Designing a nanobody against a streptococcal PTS EIIA domain

An arginine stands out from a helix on our target, a PTS EIIA type-2 domain-containing protein from Streptococcus. It offers a binder both a charged tip to pair with and a long carbon stem to lean against. Our binder is a nanobody of 118 residues, and each chain is numbered sequentially, with no antibody numbering scheme.

Target: MSSDLIKKVFIGESFQEVKDVYRFLAEEIDASISQDLAKKLLVREQLANIQIDKQTVLPHLESSQLRQSQLLILRLAEPIKDWSETIKDIRLVICLALKTNEDRAVKEQIRGFMTKLAAAAYVEKLLTDSKANIEKML

Starting nanobody: ELQLVESGGGLVQAGGSLTVSCAASGRPIIIYTLGWSRQAPGKERELVAVIDLFGDTEYADTVKGRFTISRDNAKNTLYLQMNSLKPEDTAMYYCAARTASSSEFAYWGQGTQVTVSG

The predicted pose of the binder on its target:
Amino acid sequence: MSSDLIKKVFIGESFQEVKDVYRFLAEEIDASISQDLAKKLLVREQLANIQIDKQTVLPHLESSQLRQSQLLILRLAEPIKDWSETIKDIRLVICLALKTNEDRAVKEQIRGFMTKLAAAAYVEKLLTDSKANIEKML
Amino acid sequence: ELQLVESGGGLVQAGGSLTVSCAASGRPIIIYTLGWSRQAPGKERELVAVIDLFGDTEYADTVKGRFTISRDNAKNTLYLQMNSLKPEDTAMYYCAARTASSSEFAYWGQGTQVTVSG
Repeated sequence: MSSDLIKKVFIGESFQEVKDVYRFLAEEIDASISQDLAKKLLVREQLANIQIDKQTVLPHLESSQLRQSQLLILRLAEPIKDWSETIKDIRLVICLALKTNEDRAVKEQIRGFMTKLAAAAYVEKLLTDSKANIEKML
Repeated sequence: ELQLVESGGGLVQAGGSLTVSCAASGRPIIIYTLGWSRQAPGKERELVAVIDLFGDTEYADTVKGRFTISRDNAKNTLYLQMNSLKPEDTAMYYCAARTASSSEFAYWGQGTQVTVSG
């Protein structure tokens, strides 16, 4: 039985505004609670800056309603020029949906990914590489 | 670039309590392991508490049971609750961050002074 981090990669998606991005992500995480998940992502953004790189944001949420933690990579076909008042020209959305009281094995997978995100070269590969290569490097 | 700013330091009586805070900007703290270090005059800097991105903690023996580190990833803030303060807890307190793969803290705040009288 696998206790694994769920990983999903979406390349070439288009959205008019941030609310549509969060709805998409929430549906992909868990359609049955997507309204609550999308609201959590919007509220989190209001609390603190989610930007990790010039073109990249890391929205995240934590919920006891999640059955598994998920990492979603979303590369936009068209950048969102005005993500917020302070965040501009976003092309890459990295979403972490964290299950409360997560298993150690999954925690280590998340920790490994977050360590990679600290390197600008890694983020650049996520922005530019093929879907297949991105899936291998997650 | 990750920037860390401490606040909440001040003068407190021995036996008292104080919470210091660290506001992070530039990057989400969920990426990092976070910690608090302190440096008293004439002494080496001492790591007092560490918390990883999942909330798992470690404490120096000198503060264990009296200090509590916590983080709010949604608010991008790190806290240190200090109880049962002693004059020897007097120090400049620094917020710090590192990646999970690093053994060394690479990002530091400017510090906030905590002074315990009596």

That arginine is the target's R111. At the start, the nanobody's CDR2 and CDR3 loops meet the helix that carries it, while CDR1 reaches toward the target's loop residues I50, I52 and L58. Every structure and binding outcome here is computed, with no measurement behind it. Each trial makes substitutions in the template, meaning the best design so far.

Trial 1. Would the F54E variant bind the target less well than the template? Prediction: yes, far less well. In CDR2, F54 rests against the target's L98, K107, I110 and R111. A glutamate might seem a natural partner for the lysine and arginine, yet the variant has no reliable pose. This spot probably calls for nonpolar contact more than for an opposite charge.

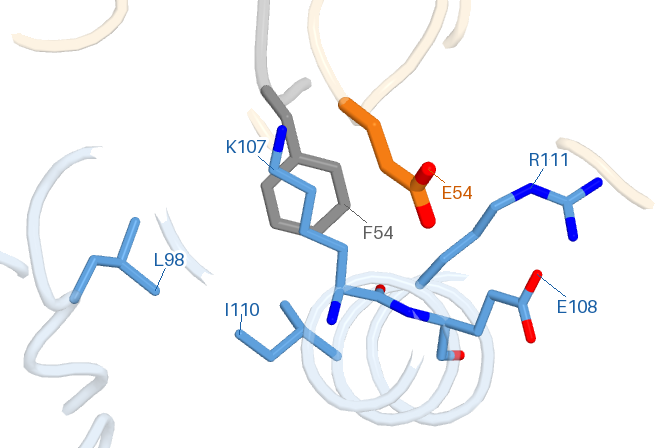
F54E beside target L98, K107, I110 and R111, with the old side chain gray, the new one orange and the target's residues blue. The close-ups each come from a single predicted structure, whose polar contacts are dashed; the text goes by what most predictions agree on, which may be fewer bonds.

Trial 2. Suppose we swap in F54Y: is that an upgrade for binding? Prediction: no, a steep downgrade. Tyrosine keeps the ring and adds only a hydroxyl, but the nanobody can no longer be placed with confidence. The space by target L98 and I110 may be too tight or too greasy for that polar addition.

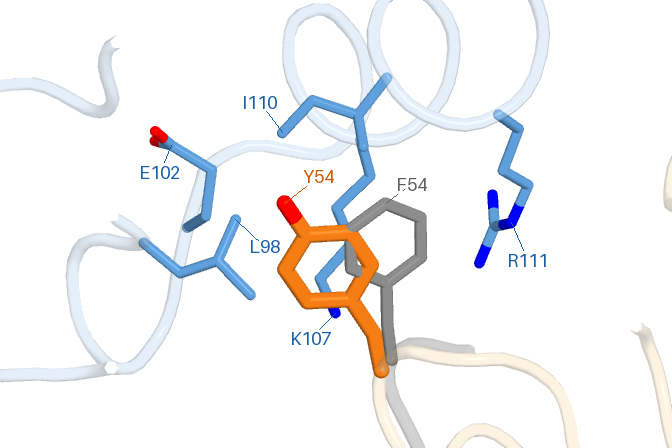
F54Y with target L98, E102, K107, I110 and R111.

Trial 3. Does P28I make the nanobody bind better? Prediction: no, binding stays about the same. At this CDR1 position, isoleucine touches target I50, I52 and L58 just as proline does, while a few contacts elsewhere slip, including that of binder F54 with target L98. One nonpolar side chain seems to stand in for the other, and the template keeps its proline.

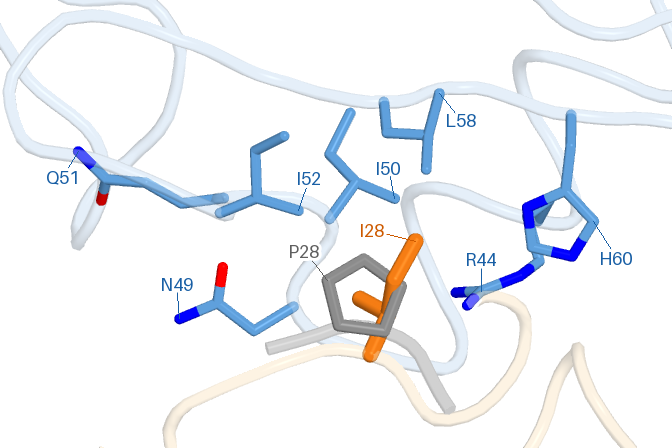
P28I among target residues including I50, I52 and L58.

Trial 4. Would P28A/F54Y bind less well than the template? Prediction: yes, much less well. Alanine offers less surface to the target around I52, tyrosine again replaces the phenylalanine beside target I110, and no dependable pose emerges. F54Y does comparable harm alone, so it could account for the result, and we cannot judge P28A separately.

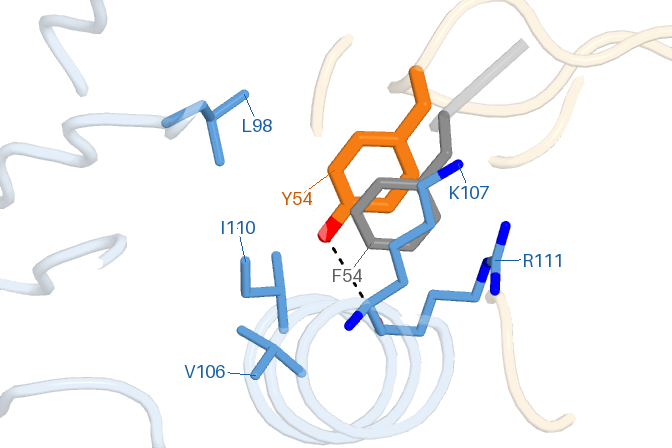
The F54Y substitution with target L98, V106, K107, I110 and R111.

Trial 5. Suppose we put in L53Y: would that be an upgrade? Prediction: no, a large downgrade. This CDR2 leucine lies against target R111, and with tyrosine in its place the pose becomes uncertain. A broad, rigid ring with a polar end may fit poorly against the helix, though we have no new contacts to confirm that.

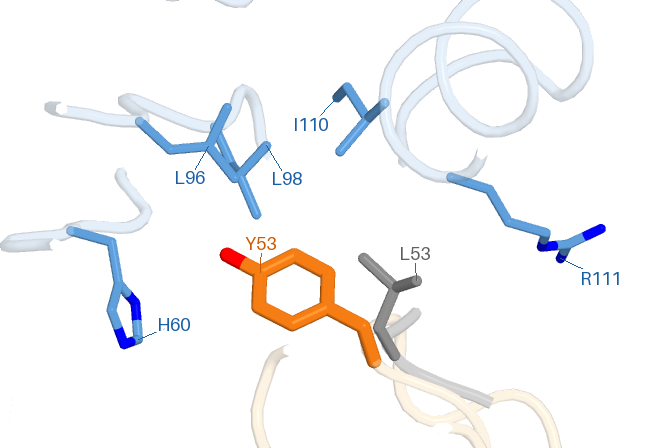
L53Y with target H60, L96, L98, I110 and R111.

Trial 6. Does F54S improve binding? Prediction: no, the nanobody binds far worse. Serine removes the ring that covers target L98 and I110, and no convincing complex results. Charged, aromatic and small replacements have now fared alike. All are more polar than phenylalanine, which suggests that this patch prefers a wholly nonpolar partner.

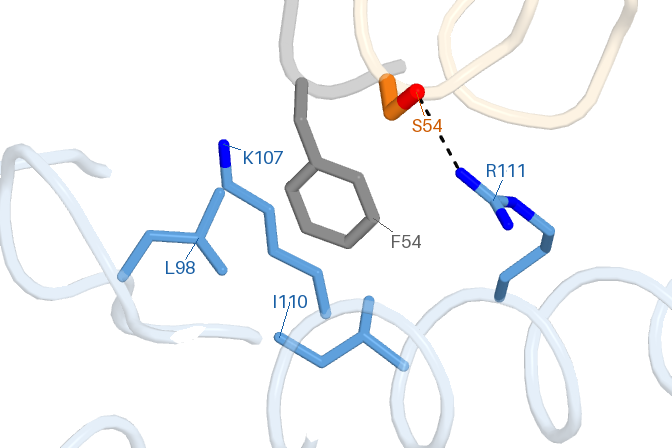
F54S with target L98, K107, I110 and R111.

Trial 7. Would I31L/L53I bind less well than the template? Prediction: no, it would bind better. In CDR1, residue 31 moves from target L58 and M114 to L117. In CDR2, residue 53 keeps target R111 and adds M114. The whole pose shifts, bringing T99, A100 and S101 of CDR3 into new packing or hydrogen bonds with target T115. Meanwhile binder P28 leaves target I50 and L58, and framework N73 loses its backbone hydrogen bond to target R44. Both substitutions merely move a side-chain branch, so shape is the likely cause, but neither can claim the gain alone. The pair enters the template.

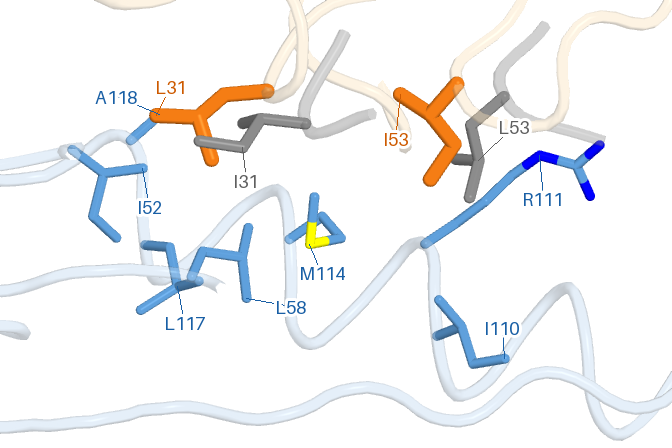
I31L/L53I with target residues including L58, R111, M114 and L117.

Trial 8. Suppose we introduce Y32V: is binding upgraded? Prediction: no, it is sharply downgraded. Y32 in CDR1 only grazes target A118, yet valine leaves the nanobody without a trustworthy pose. So faint a contact does not explain the loss. Perhaps the tyrosine supports the shape of the nanobody's own loops.

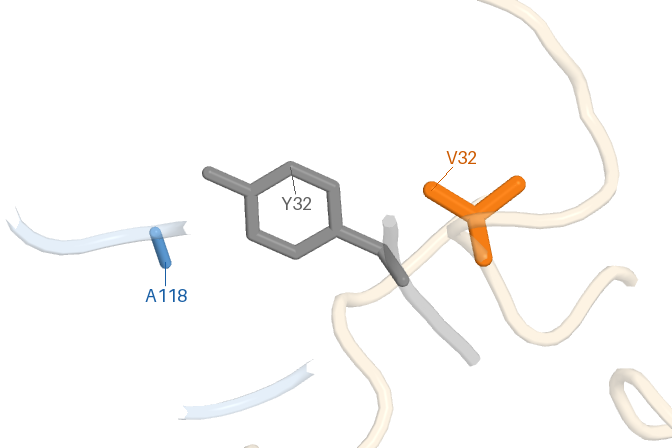
Y32V with target A118.

Trial 9. Does A100P make the nanobody bind better? Prediction: yes, binding goes up. The CDR3 alanine touches target R111 and makes a backbone hydrogen bond to target T115. Proline gives up that bond but settles against R111, M114 and T115 along the target helix. The broader packing, perhaps helped by a stiffer loop, appears to outweigh the lost bond. We carry P100 forward.

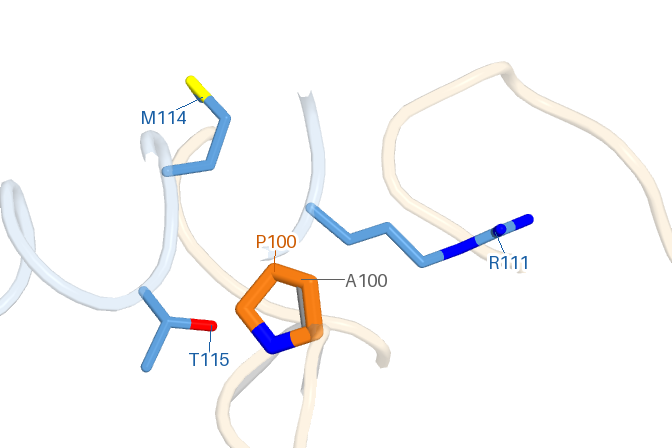
A100P with target R111, M114 and T115.

Trial 10. Would T99S/P100L bind less well than the template? Prediction: yes, less well. In CDR3, serine fails to hold threonine's contact with target T115, and leucine keeps target M114 and T115 but loses R111. The pose shifts toward contacts with target I50 and A48, while binder R27 loses its salt bridge to target D53 and its hydrogen bonds to the backbone of target L117 and A118. A change in CDR3 can thus be felt in CDR1, though we cannot tell which substitution is responsible.

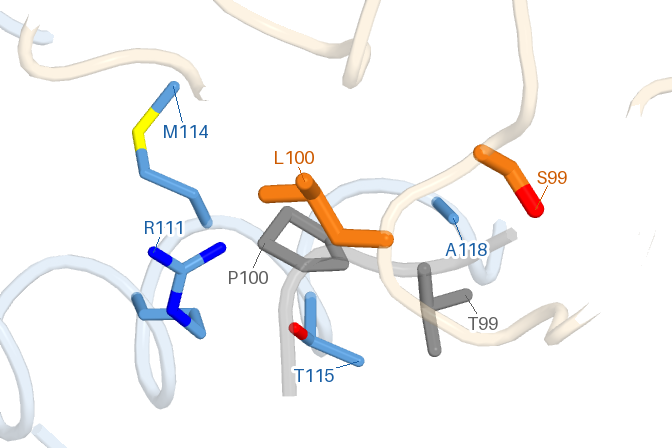
T99S/P100L with target R111, M114, T115 and A118.

Trial 11. Suppose we swap in D56F: would that be an upgrade? Prediction: no, a major downgrade. D56 in CDR2 forms a salt bridge with target K107. Phenylalanine still touches the lysine but cannot pair with its charge. A ring suits nearby binder position 54, yet here the negative charge seems to be what counts.

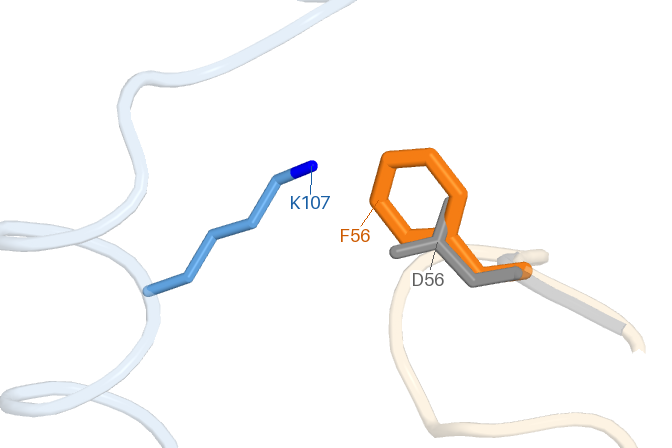
D56F with target K107, the old binder laid onto the new pose.

Trial 12. Does R27I strengthen binding? Prediction: no, binding is far worse. From CDR1, R27 forms a salt bridge with target D53, hydrogen-bonds to the backbone of target L117 and A118, and rests on A118. Isoleucine merely brushes that alanine. Elsewhere, binder Y32 loses target A118, binder P100 loses target M114, and binder S101 loses its bond to the backbone of target R111. Arginine's long reach and polar tip probably help seat the whole nanobody.

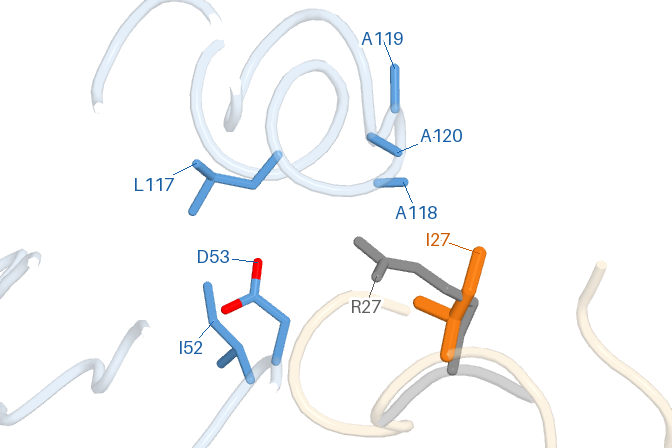
R27I with target residues including D53, L117 and A118.

Trial 13. Would R27V bind less well than the template? Prediction: yes, less well. Valine makes no lasting contact with the target, and binder Y32, P100 and S101 suffer the same losses as with isoleucine. Neither short, nonpolar side chain can replace arginine's salt bridge and hydrogen bonds. The contacts do not explain why valine's penalty is milder.

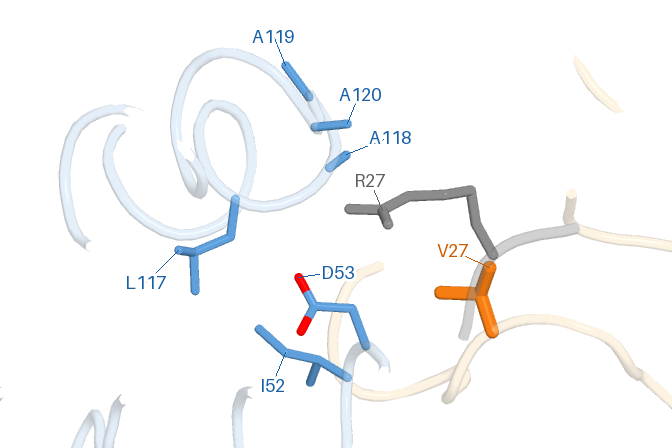
R27V with target residues including D53, L117 and A118.

Trial 14. Suppose we put in S101Y: is that an upgrade? Prediction: no, a downgrade. This CDR3 serine hydrogen-bonds to target T115 and to the backbone of target R111 and G112. Tyrosine lies against those residues, keeps the bond from its own backbone to T115 and adds bonds to target E108, but serine's side-chain bonds are gone. CDR1 gains some packing, yet its R27 loses the salt bridge to target D53 and its Y32 leaves target A118. The new contacts apparently fail to repay what the larger residue disturbs.

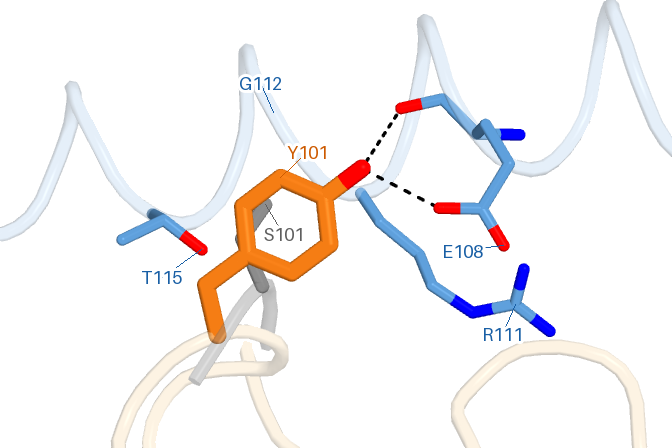
S101Y with target E108, R111, G112 and T115.

Trial 15. Does I53M make the nanobody bind better? Prediction: no, it binds worse. Methionine in this CDR2 position keeps target M114 but trades R111 for I110. Binder R27 again loses its salt bridge, binder Y32 its contact with target A118, and binder S101 its bond to the backbone of target R111. A compact, branched side chain may seat the nanobody better than a long, flexible one, a reading that also fits the earlier tyrosine result here.

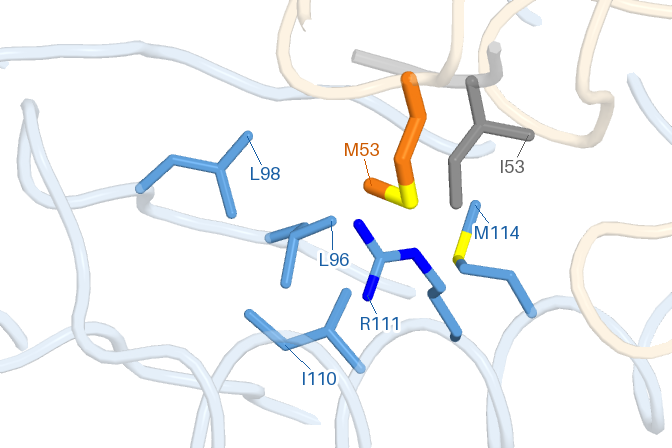
I53M with target L96, L98, I110, R111 and M114.

Trial 16. Would P28N bind less well than the template? Prediction: no, it would bind better. By now this CDR1 proline touches only target I52. Asparagine keeps that contact and adds hydrogen bonds to the backbone of target N49 and Q51. The gain plausibly comes from those bonds, which the isoleucine tried on an earlier template could not offer with its side chain. N28 joins the template.

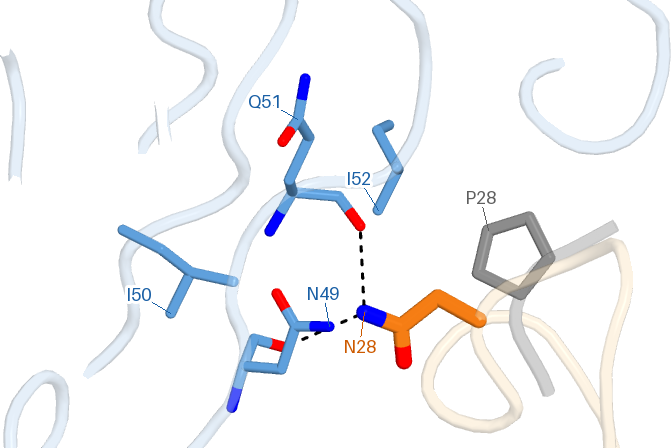
P28N with target N49, I50, Q51 and I52.

Trial 17. Suppose we swap in D52R: would that be an upgrade? Prediction: no, a severe downgrade. D52 in CDR2 forms a salt bridge with target R111, whereas arginine finds no stable partner on the target. Binder D56 also loses its bridge to target K107, and binder P100 its contact with target M114. Repulsion between like charges is the likely cause.

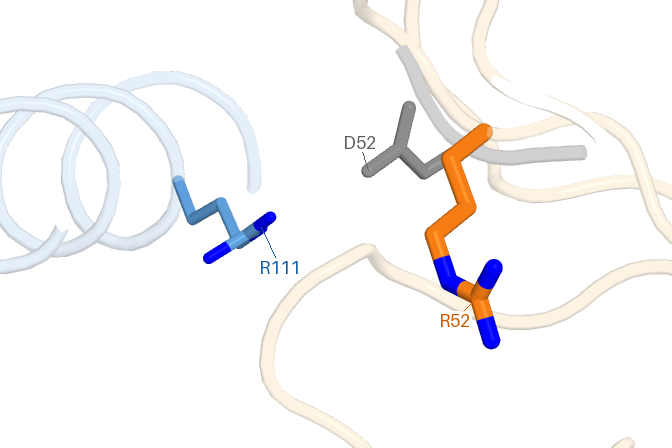
D52R with target R111.

The best design overall carries P28N/I31L/L53I/A100P. Its modelled interface is confident, and it is predicted to bind far better than the starting nanobody.

Final nanobody: ELQLVESGGGLVQAGGSLTVSCAASGRNIILYTLGWSRQAPGKERELVAVIDIFGDTEYADTVKGRFTISRDNAKNTLYLQMNSLKPEDTAMYYCAARTPSSSEFAYWGQGTQVTVSG

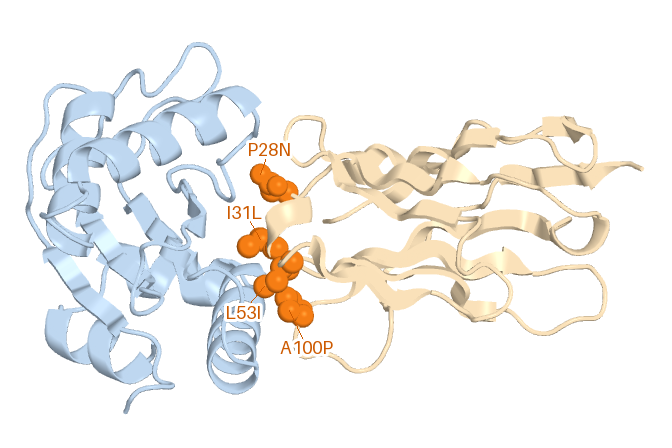
The final complex, with the target pale blue, the binder pale orange and the side chains that differ from the start shown as orange spheres.

What, then, does this target want from a binder? In CDR2, the predictions favor acidic residues around a nonpolar center. Binder D52 and D56 pair with target R111 and K107, a compact I53 meets target R111 and M114, and the plain ring of F54 covers target L98 and I110. In CDR3, they favor modest side chains close to the helix around target T115, with binder T99 and P100 supplying packing and S101 hydrogen bonds.

In CDR1, they favor polar side chains that reach the target's backbone: an arginine at 27, which also pairs with target D53, and an asparagine at 28. Beside them, binder I30 and L31 supply nonpolar contact, although L31 is tested only together with I53. The predictions argue against polar replacements at binder position 54, removing or reversing the acidic charges of CDR2, long or bulky residues at 53 and 101, and short nonpolar ones at 27. They also favor keeping binder Y32, however little of the target it touches.